Q: The target is a DUF4890 domain-containing protein from Flavobacteriaceae: MINLAKLGTTLIVLFMGQWAAAQQMDPKKMADNQTQMMTEALILSEEQEEQVAELNLKYSERQAILLNQKGSMFSKMGDMKKIAKEKNAELELVLTAEQMKKYKEEVQPKMRNQMRKRM

The starting design is a 93-residue minibinder: SDAEDARVARAIFDAAFNAAAERLKRKLQGGEPVDMDDFVDDVKETARRLARQLGADSPEVRRHLEELFRKLERFVGDDPDMALDFLIIMLLA

The predicted pose of the binder on its target:
């Protein structure tokens, strides 16, 4: 008898790999991952989760547009900083000061490590 | 002209930036620690070397390069973690 648990585990790993790659290129999937990570780490209320999901999608779409534009890598970094500043300003209207601190100090590094693993 | 010198400096800077970014990518893939101050130094050293190799190492081009180096230094110095995040995002693209 084939071990179905081992087959299921292998398929999950393959899908997680493709899901992660699609997430890097698909702004909606990137936004959904960010919202899930923030909800779990910051213990978002239902209302906060809805507002954060909207903001994550809005800014993931703006980032995707910027990355597809022509231009130097350094000039794009400047535009990405502007996008990040605007997003953080809107998140501060939704998150408590404690949640915002935790987002910057704990969640953003986890997002960075997740992206690093895909390199 | 000054406009031409600025364009030459930007082209050299962009090439140096891209080369340093590729070296940073290899460090990340190898699990090596990354220091954003070292990245900035790599860009500066590479740009200066490129200017000399291309015969574009005039005082005017160097002045424009130094302005671009200050912008890079401020950008990275303000938030090194954010600068690294943006580099990783662009290198994955």
């Amino acid at each position: 008898m084939i071990n179905l648990a081992k087959l299921g585990t292998t398929l999950i790993v393959l899908f997680m790999g493709q899901w992660a790659a699609a997430q890097q290129m698909d702004p909606k999937k990137m936004a959904d991952n960010q919202t899930q990570m923030m909800t779990e780490a910051l213990i978002l209320s239902e209302e906060q989760e809805e507002q954060v999901a909207e903001l994550n999608l809005k800014y993931s779409e703006r980032q995707a547009i910027l990355l597809n534009q022509k231009g130097s890598m350094f000039s794009k970094m400047g535009d990405m900083k502007k996008i990040a500043k605007e997003k953080n300003a809107e998140l501060e209207l939704v998150l408590t000061a404690e949640q915002m601190k935790k987002y910057k100090e704990e969640v953003q590094p986890k997002m960075r490590n997740q992206m690093r693993k895909r390199m | 002209s000054d406009a031409e010198d600025a364009r030459v400096a930007r082209a050299i800077f962009d090439a140096a930036f891209n080369a340093a970014a590729e070296r940073l990518k290899r460090k990340l893939q190898g699990g090596e620690p990354v220091d954003m101050d070292d990245f900035v130094d790599d860009v500066k050293e590479t740009a200066r070397r490129l200017a000399r190799q291309l015969g574009a190492d005039s005082p005017e081009v160097r002045r424009h390069l130094e302005e671009l180096f200050r912008k890079l230094e401020r950008f990275v110095g303000d938030d090194p973690d954010m600068a690294l995040d943006f580099l990783i995002i662009m290198l994955l693209a």

How does it sit?

A: Binder helices 1 and 3 meet the target around F74, helix 1 also reaches target M119, and helix 4 lies against target M77, M80 and M115. Binder D78 and D85 form salt bridges with target K81 and R112. All structures and binding effects here are computed estimates awaiting experimental confirmation.

Q: Binder L87 rests on target M77, and L91 on target M119. Is predicted binding impaired by L87->Q with L91->M?

A: Yes, severely. M91 keeps its partner, but Q87 only grazes target R116, and the pose shifts. Replacing a hydrophobic contact with a polar amide may be the cost, though neither substitution is tested alone.

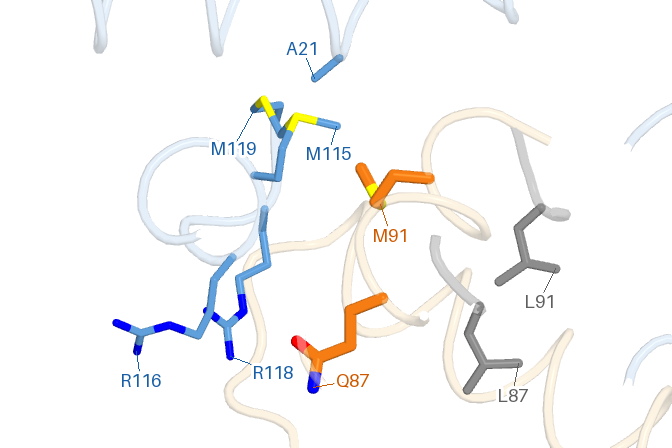
L87->Q and L91->M near target R116 and M119, with the old binder overlaid on the new pose, old side chains gray, new ones orange and target residues blue. Throughout, dashed lines are the polar contacts of just the one model drawn; some don't hold up in repeat predictions, and the text doesn't count them.

Q: Binder V34, in a loop, has no steady contact, while F75 touches target F74, M77 and K81. Is V34->L with F75->K harmful or helpful?

A: Harmful, the prediction says. L34 stays uninvolved, and K75 meets target F74 and G78 but leaves M77 and K81. Lysine probably suits this greasy patch poorly.

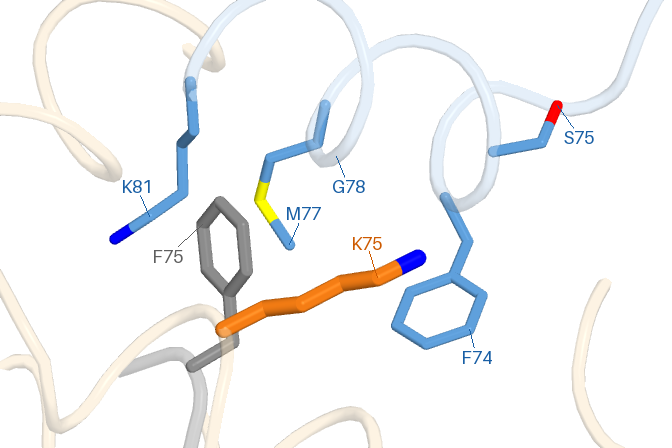
F75->K beside target F74, M77, G78 and K81.

Q: Binder K25 lies against target M119, and K71 against target F74. Suppose K25->E and K71->G were present. Would this become a poorer binder?

A: No, it is predicted to be about as good. E25 keeps the contact and G71 nearly loses its own, suggesting neither lysine is essential. The start remains the running best.

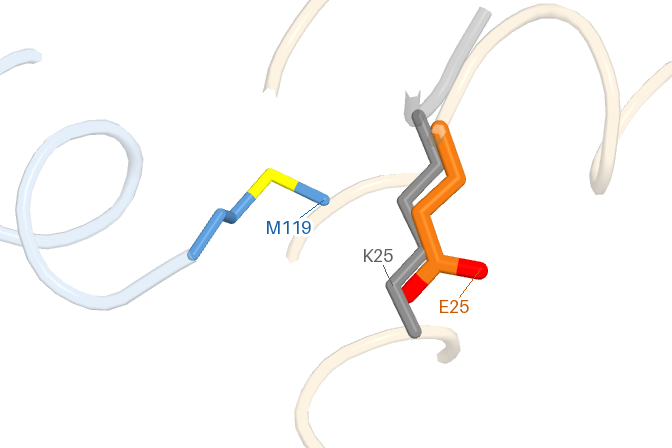
K25->E beside target M119.

Q: Binder F17 covers target M73, F74 and M77, and M82 touches target K81. Is the candidate with F17->V and M82->Y a worse binder than the running best?

A: Yes, it is predicted to bind far worse. Y82 hydrogen-bonds to the target backbone at M80 and K81, but V17 reaches only target M73. The lost aromatic coverage may outweigh the new bonds.

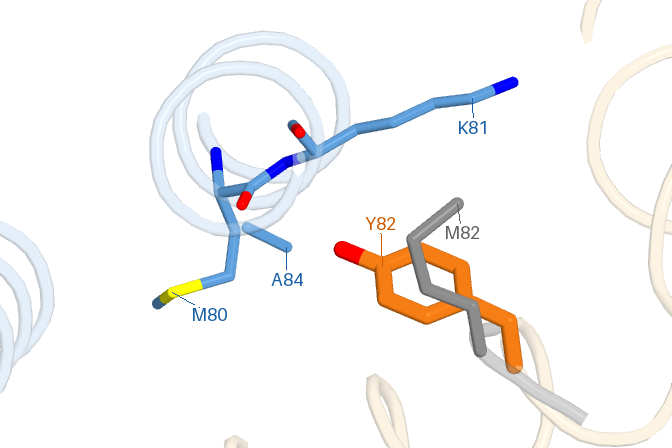
M82->Y beside target M80, K81 and A84.

Q: Binder A21 and L84 just brush target M73 and R112, respectively. Does A21->W with L84->Y leave binding unchanged?

A: No, computed binding drops sharply. W21 presses on target M73 and Y84 on target R116, but binder I89 and M90 leave target M80. The added bulk may disturb the existing packing.

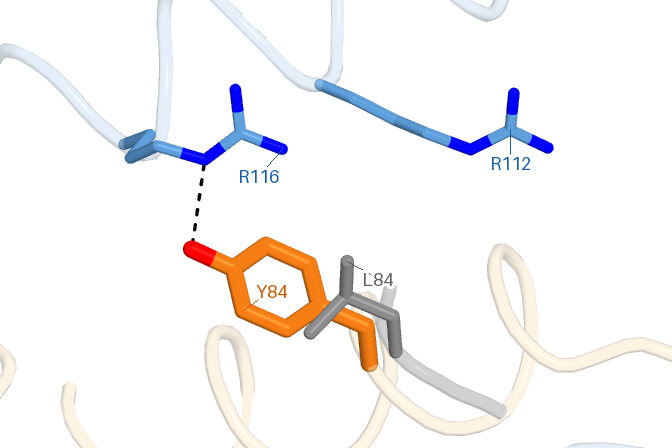
L84->Y beside target R112 and R116.

Q: Binder F86 contacts target M77, M80, K81 and A84, and L92 contacts target M115, R118 and M119. Tell me whether the candidate with F86->E and L92->I gains or loses affinity.

A: Neither; predicted affinity is about unchanged, so the start stays. E86 touches target M80 and K81 and hydrogen-bonds to the latter's backbone, perhaps offsetting the lost ring. I92 trades target R118 for M25.

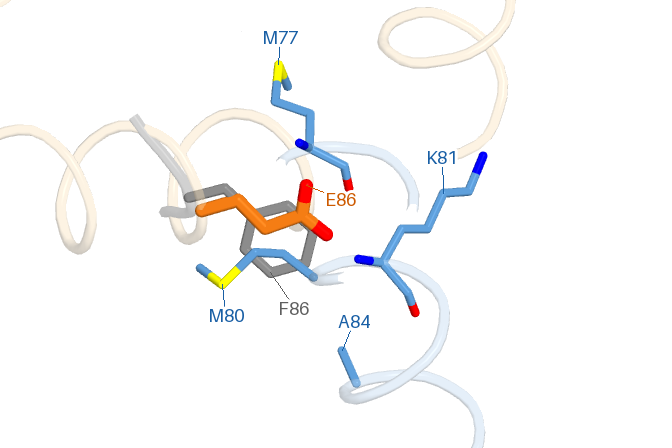
F86->E among target M77, M80, K81 and A84.

Q: Binder N18 grazes target M73, and F75 sits on target F74, M77 and K81. Is binding impaired by N18->D with F75->I?

A: Not at all; it is predicted to be enhanced, making this the running best. Binder D18 and A21 settle against target M73, while I75 keeps target F74 and M77. Isoleucine plausibly suits that hydrophobic patch better than lysine, but either substitution could supply the gain.

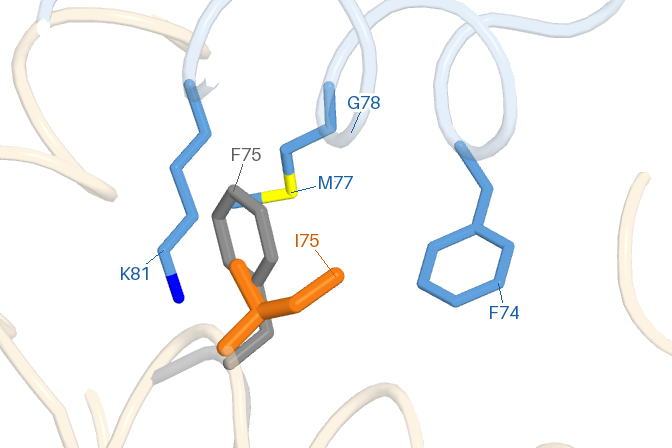
F75->I beside target F74, M77 and K81.

Q: Binder I89 touches target Q63, L67, M80 and M115, while the terminal A93 has no steady partner. Is I89->L with A93->Y harmful or helpful?

A: Helpful, by the prediction, and both carry forward. L89 adds target M30, while Y93 lies against target Q24, M25, M30 and L67 and hydrogen-bonds to R118. Together they probably help by widening the interface.

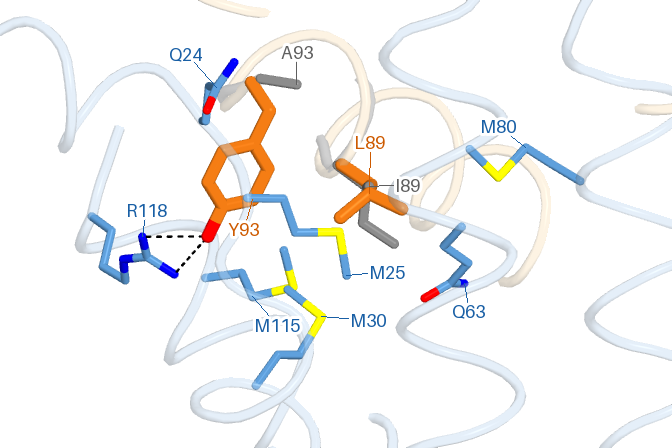
I89->L and A93->Y among target Q24, M25, M30, M80 and R118.

Q: Binder K71 touches target F74, and F86 now touches target M80, K81 and A84. Suppose K71->E and F86->W were present. Would binding be poorer?

A: Yes, poorer as modelled. Both keep their partners, but binder L28 loses a backbone hydrogen bond to target R116, and binder I88 leaves target R112. The larger ring may unsettle the fit.

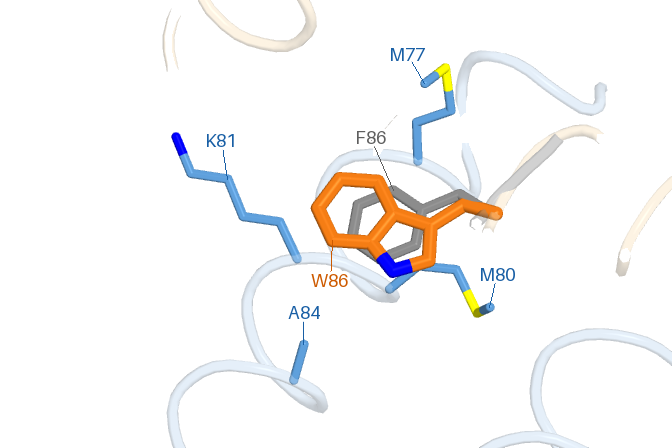
F86->W beside target M80, K81 and A84.

Q: Binder L89 reaches target M30, Q63, L67, M80 and M115, and L92 meets target M115, R118 and M119. Is the binder worse than the running best after L89->T and L92->Y?

A: Yes, it is expected to bind worse. Y92 keeps the same partners, but T89 retains only target L67 and M80. Threonine may be too short and polar for this methionine-rich spot.

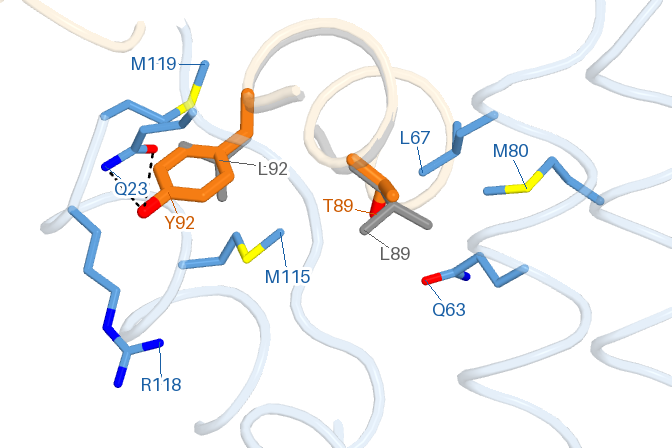
L89->T and L92->Y among target L67, M80, M115, R118 and M119.

Q: Binder L28 touches target R116 and M119, and L92 still rests on target M115, R118 and M119. Does L28->F with L92->F leave binding unchanged?

A: No, predicted binding falls steeply. F28 keeps its packing but loses the backbone bond to target R116, F92 holds only target M119, and other helix 1 contacts vanish. The rings probably fit less well than the leucines.

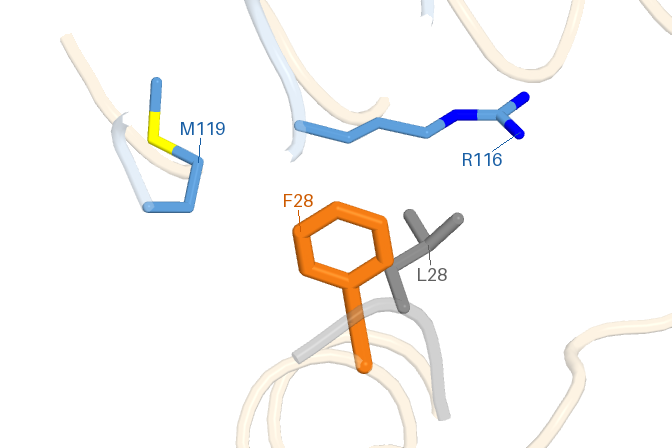
L28->F beside target R116 and M119.

Q: Binder F13 leans on target F74, and F86 on target M80, K81 and A84. Tell me whether the candidate with F13->I and F86->N gains or loses affinity.

A: It gains predicted affinity and becomes the running best. I13 keeps target F74, which binder L68 now also touches. N86 rests on target M80 and hydrogen-bonds to its backbone. A compact amide may suit that site, though its share cannot be separated from that of I13.

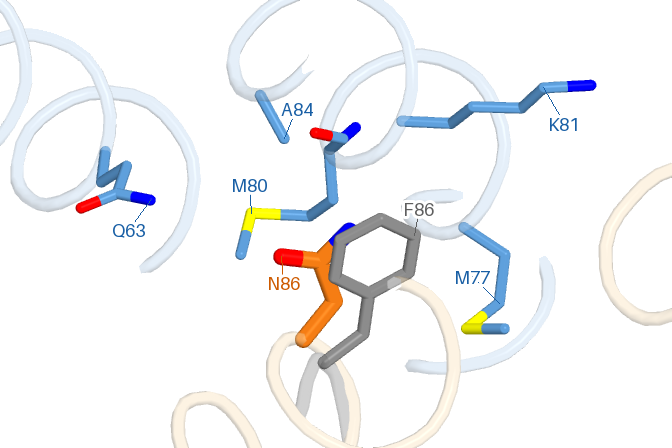
F86->N among target Q63, M80, K81 and A84.

Q: Binder L89 still spans target M30, Q63, L67, M80 and M115, and Y93 now touches target M25, A64 and L67. Is binding impaired by the reversions L89->I and Y93->A?

A: No, it is roughly preserved in the prediction, and the running best stays. I89 loses target M30 and L67, and A93 merely skims L67. Binder R10 gains target F74, but the contacts do not explain why a previously helpful pair now seems dispensable.

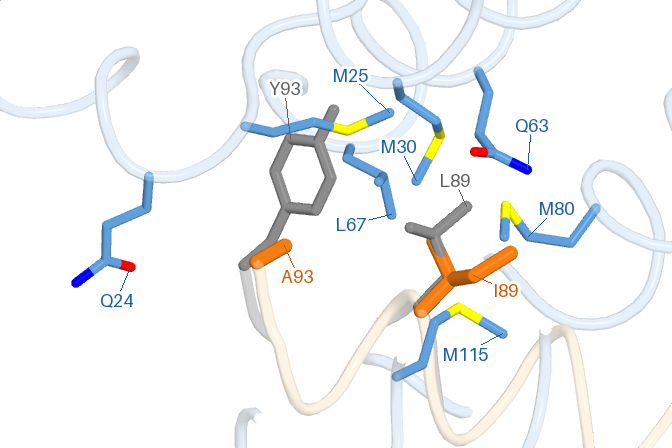
L89->I and Y93->A among target M25, M30, L67 and M80.

Q: Binder K25 touches target M119, and loop residue G31 grazes target R116. Is K25->A with G31->Y harmful or helpful?

A: Neither, as computed, so they are not kept. A25 almost loses its contact, while Y31 lies against target R116. These changes may cancel, or each may matter little.

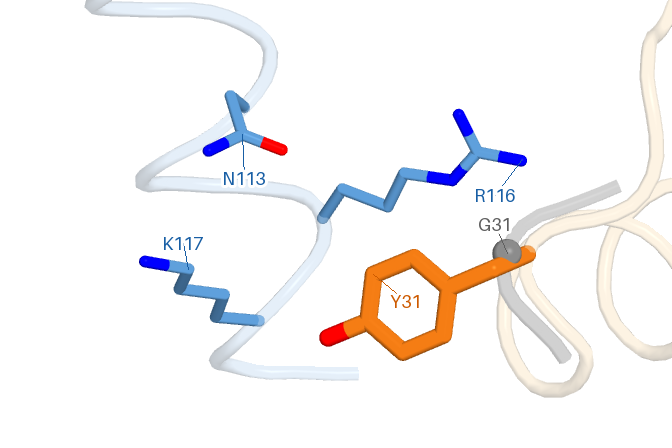
G31->Y beside target N113, R116 and K117.

Q: Binder M90 contacts target L67, M73 and M77, and Y93 contacts target M25, A64 and L67. Suppose M90->L and Y93->V were present. Would this be a poorer binder?

A: No, it is modelled as about equally good, and the running best stands. L90 keeps those partners and adds target K76, while V93 retains only target L67. Leucine seems an adequate hydrophobic stand-in for methionine.

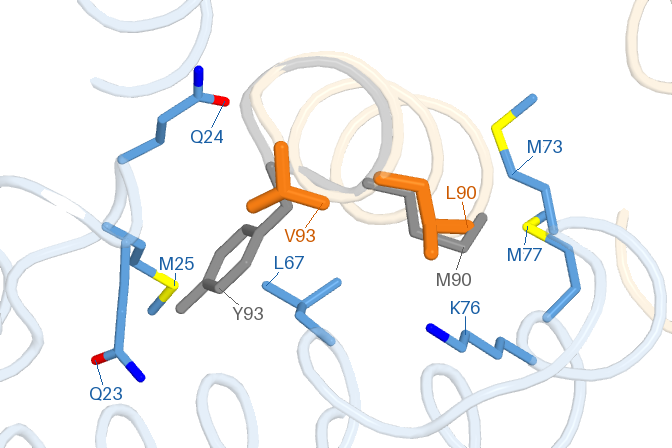
M90->L and Y93->V among target M25, L67, M73, K76 and M77.

Q: Binder N86 hydrogen-bonds to the backbone of target M80, and L92 touches target M115, R118 and M119. Is the binder worse than the running best after N86->R and L92->I?

A: Yes, it is predicted to bind worse. R86 hydrogen-bonds to target Q63 instead and touches M80, K81 and A84, while I92 keeps only target M115. Since L92->I is tolerated alongside E86, the long, positive arginine is the likelier cause, though the backgrounds differ.

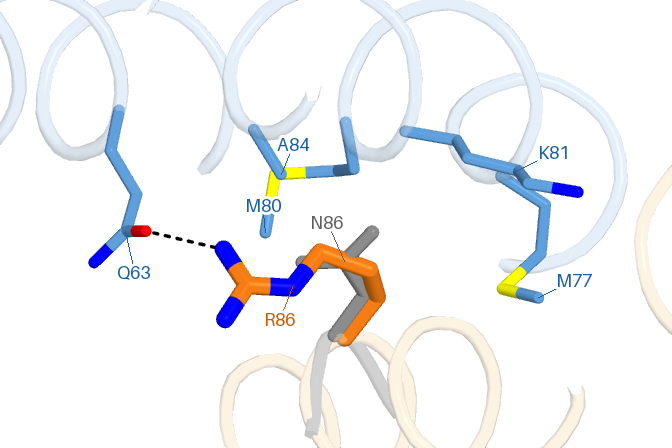
N86->R among target Q63, M80, K81 and A84.

Q: Which design is best overall?

A: The one carrying F13->I, N18->D, F75->I, F86->N, I89->L and A93->Y. Its interface is confidently modelled, and its predicted binding is far better than the start's.

Its sequence is: SDAEDARVARAIIDAAFDAAAERLKRKLQGGEPVDMDDFVDDVKETARRLARQLGADSPEVRRHLEELFRKLERIVGDDPDMALDNLILMLLY

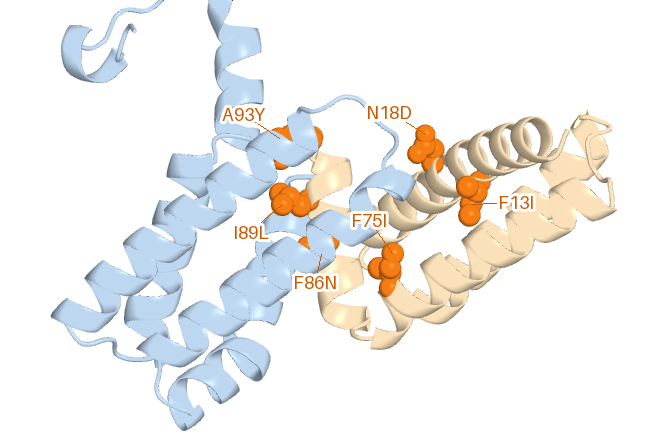
The final complex, with the target pale blue, the binder pale orange and side chains that differ from the start as orange spheres.

Q: What does this target want from a binder?

A: The predictions favor well-fitted hydrophobic side chains against its methionine-rich surface. Binder F17 provides an aromatic ring over target M73, F74 and M77, supported by nonpolar residues at binder positions 13, 75 and 90. Leucine or isoleucine suits binder position 89, against target M80 and M115, and leucines at binder positions 28 and 92 suit the region around target M119.

The favored design adds polar links: a compact N86 bonding to the target backbone, and D78 and D85 pairing with target K81 and R112. Binder positions 25 and 93 look more forgiving.

Because substitutions come in pairs, individual effects are inferences. Still, the predictions argue against polar residues at binder positions 75, 87 and 89, shrinking F17, tryptophan or arginine at 86, and new aromatic bulk at 21 and 84 or at 28 and 92.